Engineer: The target is the ferrous iron transporter FeoA-like domain-containing protein from Verrucomicrobiaceae.

Target sequence: MSNLALHLERDSALTLSQASTGCDFQIRAVDGPACRQLRDIGFCEQMRVRKLTNGRNMLCTVCGTRLALSKDLADQIQVIPA

Starting antibody Fv, numbered sequentially along each chain: VH: QVQLVQSGPEVKKPGTSMKISCKASGFPITELSIQWVRQARGQRLEWIGWIEIGSGETNYAQKFQERVTITRDMSTSTAYMELSSLRSEDTAVYYCAAEADALYDRDYWGQGTLVTVSS VL: DIQMTQSPSSLSASVGDRVTITCRASQSVLSSINWYQQKPGRAPKLLIYANSKLESGVPSRFSGSGSGTDFTLTISSLQPEDFATYYCQQVFVFPMTFGQGTKLEIK

Analyst: All structures and binding effects here are computed estimates that only experiments could confirm.

Engineer: The first trial is light-chain Y49→D/V91→H. Framework Y49 rests against target R56, and V91 in CDR-L3 against target N57. What happens?

Analyst: The variant underperforms the starting design in silico, so the start remains our reference. No reliable binding arrangement emerges. Losing the aromatic ring beside the arginine or crowding the asparagine could be responsible.

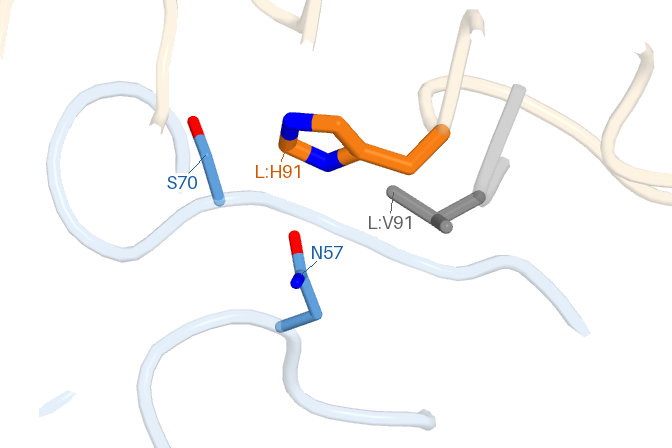
Light-chain V91→H near target N57 and S70, with the old side chain gray, the new one orange and target residues blue. Here and below, any dashes link polar atoms that lie close in one sampled model; the discussion ignores those that don't recur across predictions.

Engineer: What about heavy-chain E99→M/A100→P in CDR-H3? E99 hydrogen-bonds to the backbone and side chain of target N57, while A100 grazes target G55.

Analyst: In silico, it underperforms the reference, and its placement is uncertain. Methionine cannot reproduce the carboxylate's hydrogen bonds, and proline may distort the loop.

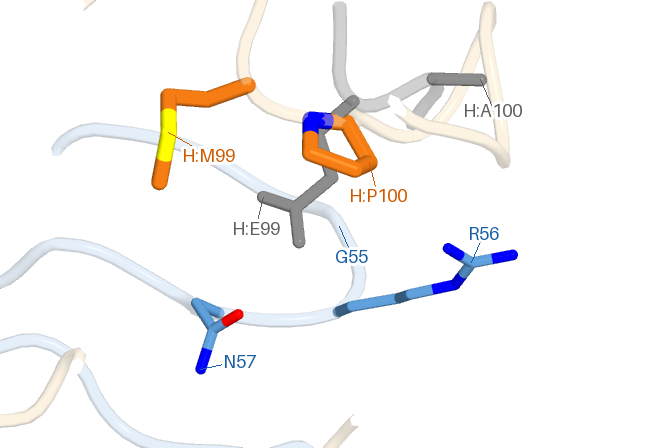
Heavy-chain E99→M/A100→P with target G55, R56 and N57.

Engineer: Heavy-chain E99→P/A102→P replaces that same partner of target N57, plus a CDR-H3 alanine with no lasting contact. How does it fare?

Analyst: This pair also underperforms in silico. Its contacts cannot be assigned, but the prolines remove the carboxylate and probably restrict the loop's shape.

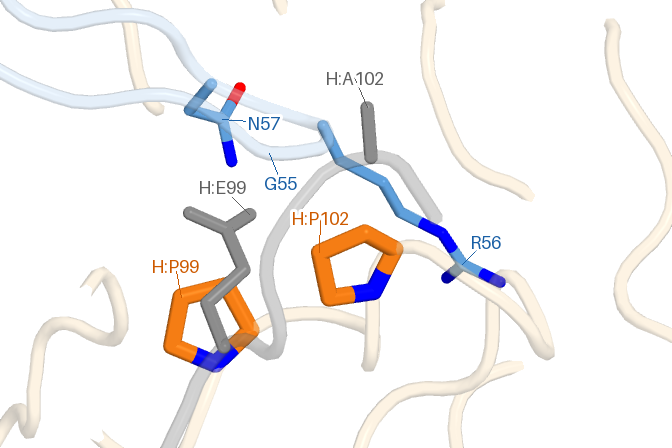
Heavy-chain E99→P/A102→P with target G55, R56 and N57.

Engineer: And heavy-chain E99→R with light-chain Y49→V? The originals contact target N57 and R56, respectively.

Analyst: The combination underperforms in silico, with no dependable docking. A positive charge near target R56 may be repelled, and valine offers less surface than tyrosine, but the effects cannot be separated.

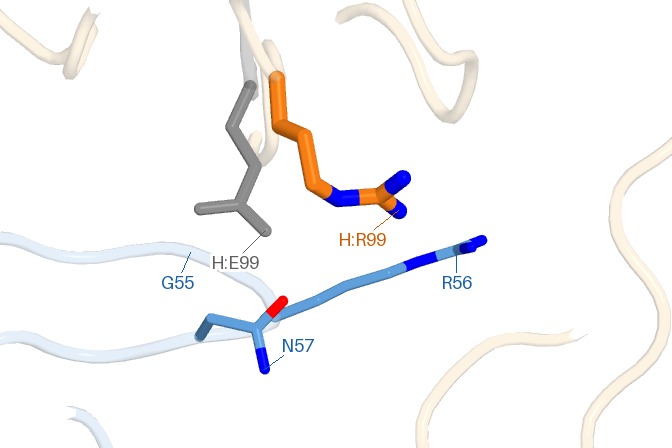
Heavy-chain E99→R with target G55, R56 and N57.

Engineer: Next is light-chain L30→I/F92→L. In CDR-L1, L30 meets the target's helical residues Q37, I41 and L73. In CDR-L3, F92 lies against target I41 and L67 and shares a backbone hydrogen bond with target A68.

Analyst: It outperforms the reference in silico by a wide margin, and both mutations carry forward. Light-chain I30 contacts target Q37, L38 and L73, while light-chain L92 keeps target I41 and the backbone bond. Light-chain S28 gains a hydrogen bond to target Q37, and light-chain V91 eases off target N57. The reshaped nonpolar pair probably fits the helices better, though neither mutation can be credited alone.

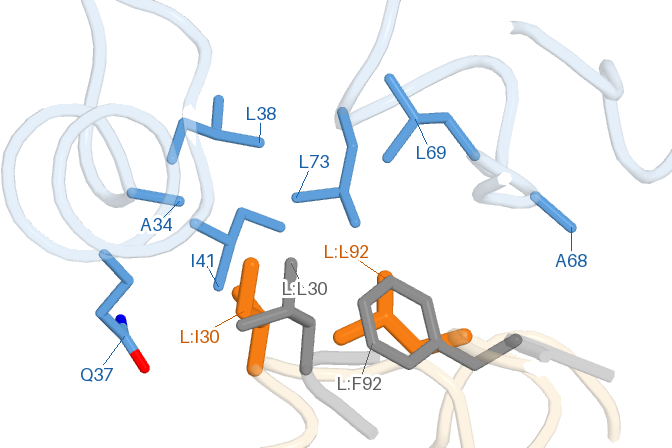
Light-chain L30→I/F92→L with target Q37, L38, I41, A68 and L73.

Engineer: On that new reference, what does heavy-chain E99→D with light-chain I30→S do? E99 touches target R56 and bonds to target N57, and I30 covers target Q37, L38 and L73.

Analyst: It underperforms severely in silico and has no trustworthy placement. Aspartate keeps the charge but may fall short of the asparagine, while serine gives up hydrophobic surface.

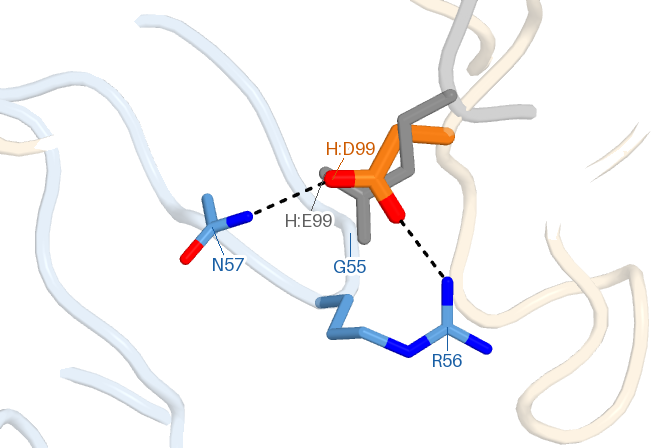
Heavy-chain E99→D with target G55, R56 and N57.

Engineer: Consider heavy-chain E99→G with light-chain E55→L. E99 engages target R56 and N57, and E55 in CDR-L2 forms a salt bridge with that arginine.

Analyst: In silico, this greatly underperforms the reference. Both replacements only brush target R56, although the backbone of heavy-chain T58 gains a hydrogen bond to target R66. Removing two acids probably leaves this target loop short of polar partners.

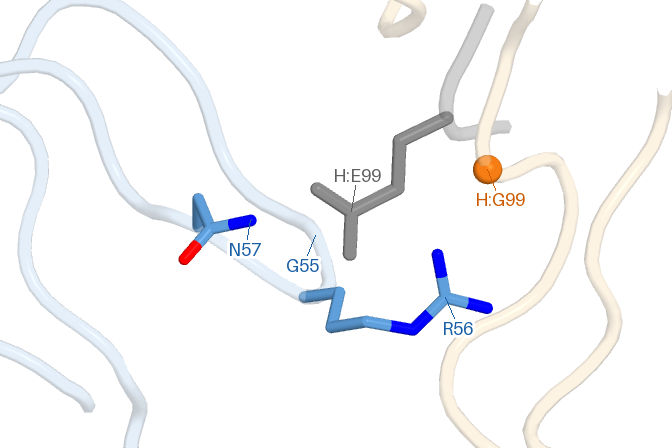
Heavy-chain E99→G with target G55, R56 and N57.

Engineer: How about heavy-chain D107→E with light-chain F94→Y? D107 in CDR-H3 skims target R56, and F94 in CDR-L3 sits against target L59 and R66.

Analyst: That trial underperforms in silico. Heavy-chain E107 stays peripheral, and light-chain Y94 retains only target L59. Light-chain V93 loses target L67, while light-chain V91 regains target N57. The added hydroxyl may shift CDR-L3, though it is not tested alone.

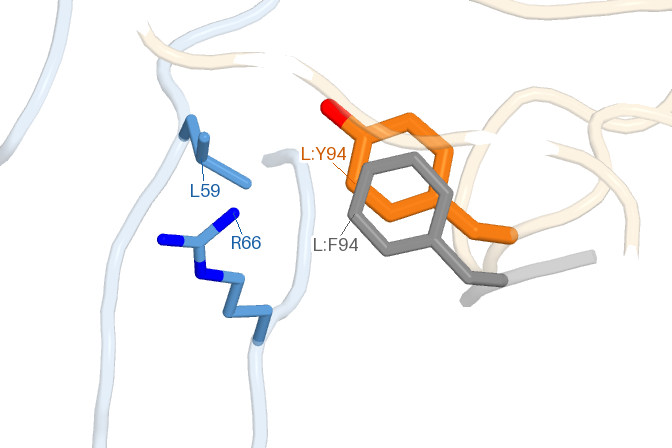
Light-chain F94→Y with target L59 and R66.

Engineer: Then comes heavy-chain R106→W with light-chain V91→I. R106 in CDR-H3 hardly reaches target R56, and V91 lightly touches target N57 and A68.

Analyst: The variant underperforms the reference in silico. Both larger residues make the same faint contacts, so the contacts do not explain the drop.

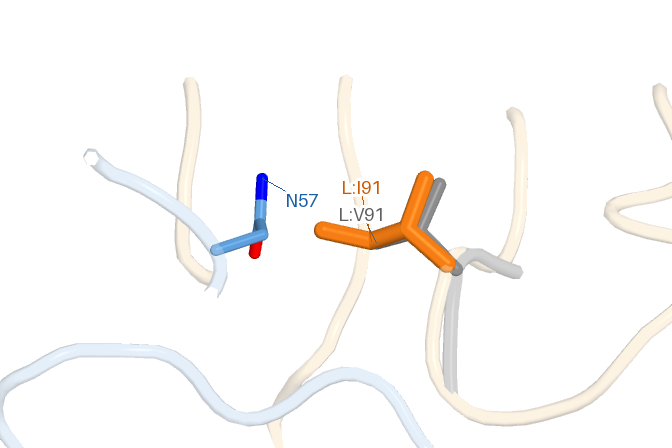
Light-chain V91→I with target N57.

Engineer: What of light-chain L92→I/V93→L? L92 meets target I41 and bonds to the backbone of target A68, while V93 leans on target L67.

Analyst: It underperforms in silico by a large margin. Light-chain I92 keeps the backbone bond but loses target I41, and light-chain L93 still meets target L67. Branching closer to the backbone may spoil the fit at position 92, though its enlarged neighbor could contribute.

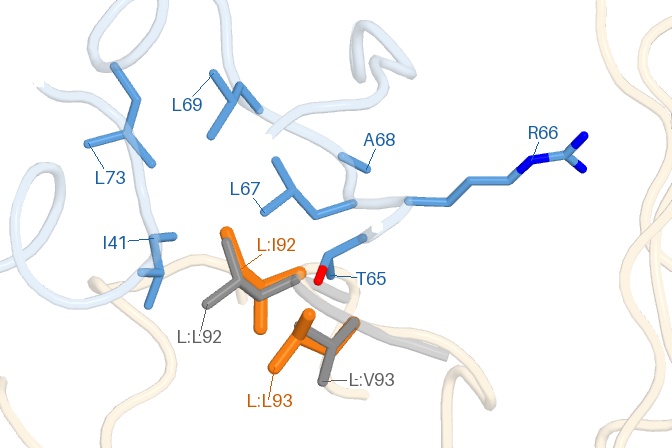
Light-chain L92→I/V93→L with target I41, L67 and A68.

Engineer: Next is heavy-chain E52→I/D107→E. E52 in CDR-H2 rests on target T53, and D107 skims target R56.

Analyst: This pair outperforms the reference in silico and replaces it. Heavy-chain I52 contacts target L52, T53 and L59, while heavy-chain E107 remains marginal. The heavy-chain T58 backbone bonds to target R66, and light-chain V91 settles against target N57, but heavy-chain D105 loses its salt bridge to target R56. Added nonpolar contact may help, but the gain could also come from position 107 or the wider adjustments.

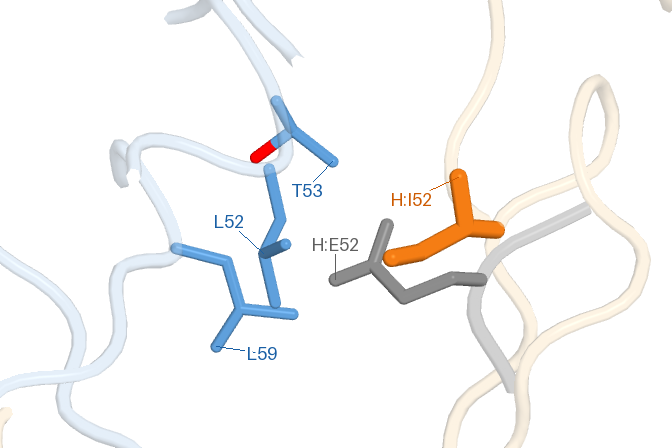
Heavy-chain E52→I with target L52, T53 and L59.

Engineer: How does heavy-chain R106→K with light-chain K53→R compare? R106 grazes target R56, and K53 in CDR-L2 forms a salt bridge with target D72.

Analyst: It roughly matches the reference in silico and is not kept. Both contacts persist, as expected when the charges are conserved.

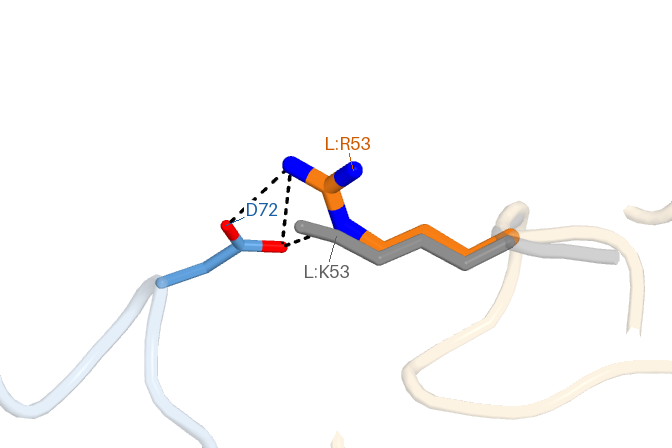
Light-chain K53→R with target D72.

Engineer: Suppose light-chain K53→R, opposite target D72, comes instead with heavy-chain T30→S, at a CDR-H1 position without consistent contact?

Analyst: The result is about level in silico, so the reference stands. Heavy-chain S30 makes no lasting contact and the salt bridge survives, suggesting that target D72 accepts either positive side chain.

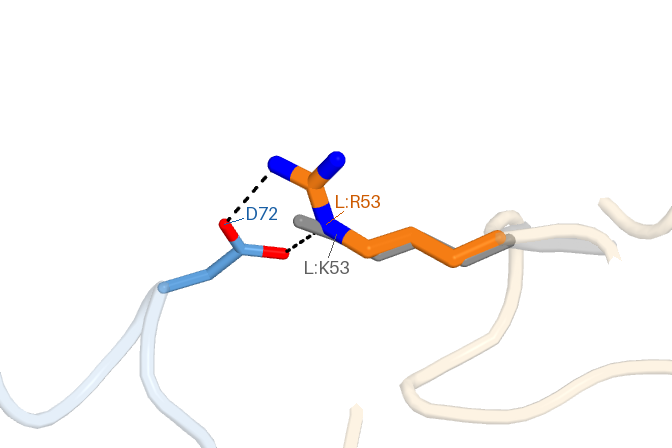
Light-chain K53→R beside target D72.

Engineer: And heavy-chain E57→F/A100→K? E57 in CDR-H2 forms a salt bridge with target R66. A100 now lies against target R56, their backbones hydrogen-bonded.

Analyst: In silico, it underperforms. Heavy-chain F57 contacts target L52 and R66 without the charge pairing, and heavy-chain K100 only brushes target N54 and G55. The ring's contacts apparently do not make up for the lost polar interactions.

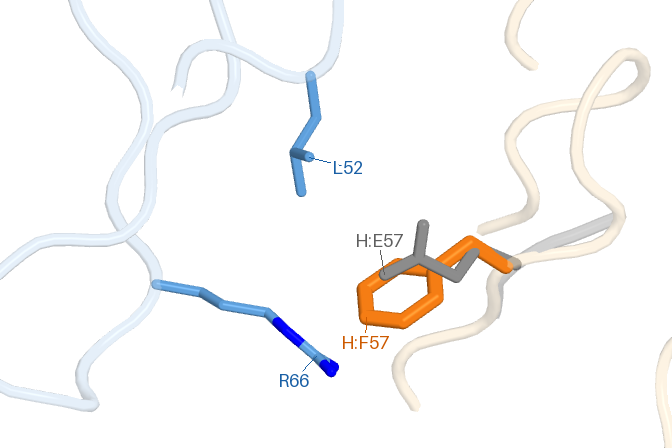
Heavy-chain E57→F with target L52 and R66.

Engineer: What follows from light-chain K53→L/L92→Q? K53 pairs with target D72, and L92 engages target I41 and the backbone of target A68.

Analyst: The design underperforms sharply in silico. Light-chain L53 has no stable partner, and light-chain Q92 keeps only the backbone bond. Light-chain S28 loses its bond to target Q37, although heavy-chain D101 picks up target N54. Losing both a salt bridge and a hydrophobic contact is the likely cost.

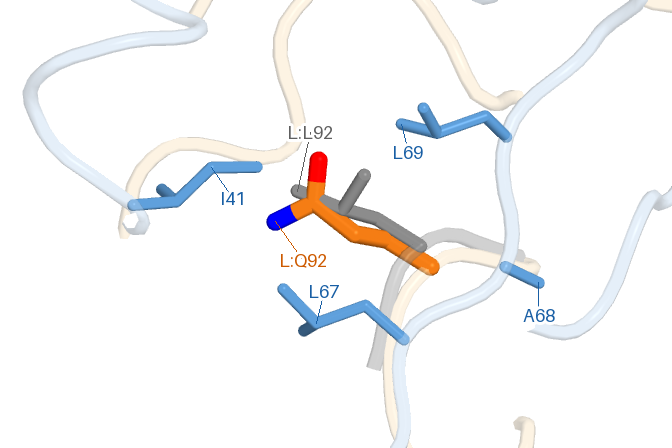
Light-chain L92→Q with target I41, L67, A68 and L69.

Engineer: Take heavy-chain I52→D/T58→I in CDR-H2. I52 touches target L52, T53 and L59, and the T58 backbone bonds to target R66.

Analyst: It performs about the same in silico and is not adopted. Heavy-chain D52 keeps only target T53, heavy-chain I58 scarcely reaches target R66, and light-chain F94 loses that arginine. The contacts do not explain the tie, which cautions against treating a hydrophobic residue at heavy-chain 52 as essential.

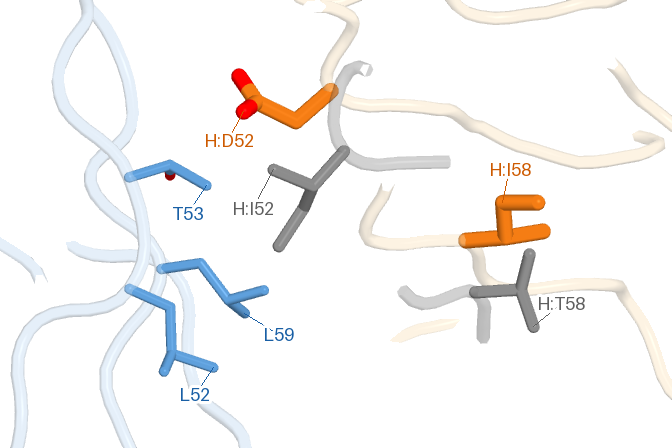
Heavy-chain I52→D/T58→I with target L52, T53 and L59.

Engineer: What about light-chain I30→R/A50→Y? I30 now sits against target Q37 and L73, and A50 in CDR-L2 just reaches target S70.

Analyst: It heavily underperforms the reference in silico, and its position on the target is unresolved. Arginine may suit the largely nonpolar patch poorly, and tyrosine may crowd the interface.

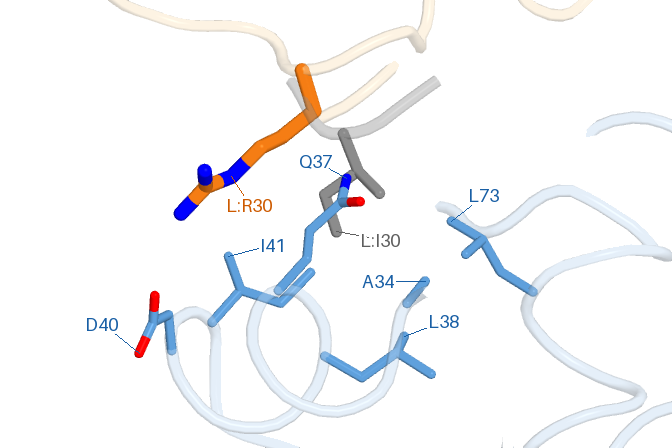
Light-chain I30→R with target Q37, L38, I41 and L73.

Engineer: Which design is best overall?

Analyst: The one carrying light-chain L30→I/F92→L and heavy-chain E52→I/D107→E. It far outperforms the start in silico, with a confidently predicted interface.

Its sequence: VH: QVQLVQSGPEVKKPGTSMKISCKASGFPITELSIQWVRQARGQRLEWIGWIIIGSGETNYAQKFQERVTITRDMSTSTAYMELSSLRSEDTAVYYCAAEADALYDREYWGQGTLVTVSS VL: DIQMTQSPSSLSASVGDRVTITCRASQSVISSINWYQQKPGRAPKLLIYANSKLESGVPSRFSGSGSGTDFTLTISSLQPEDFATYYCQQVLVFPMTFGQGTKLEIK

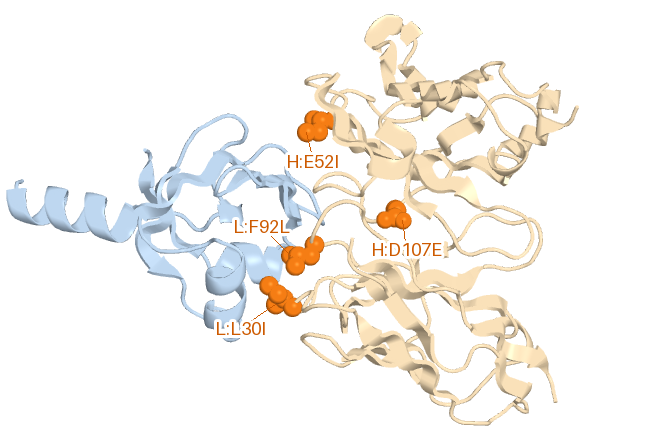
The final complex, with the target pale blue, the binder pale orange and side chains that differ from the start as orange spheres.

Engineer: What does this target want from a binder?

Analyst: The predictions favor aliphatic side chains against the target's helices, specifically isoleucine at light-chain 30 and leucine at light-chain 92, with the latter reaching target I41. Along the target's strands, they favor keeping nonpolar light-chain V93 and F94 against target L67 and L59.

They also favor matched polar partners: heavy-chain E99 for target N57, light-chain E55 and Y49 and the heavy-chain A100 backbone for target R56, heavy-chain E57 for target R66, and lysine or arginine at light-chain 53 for target D72. Heavy-chain 52 appears more tolerant.

Because the mutations come in pairs, these individual preferences are inferences. The predictions argue against replacing heavy-chain E99, putting prolines in CDR-H3, swapping those salt-bridging residues for nonpolar ones, enlarging light-chain V91, or placing polar side chains at light-chain 30 and 92.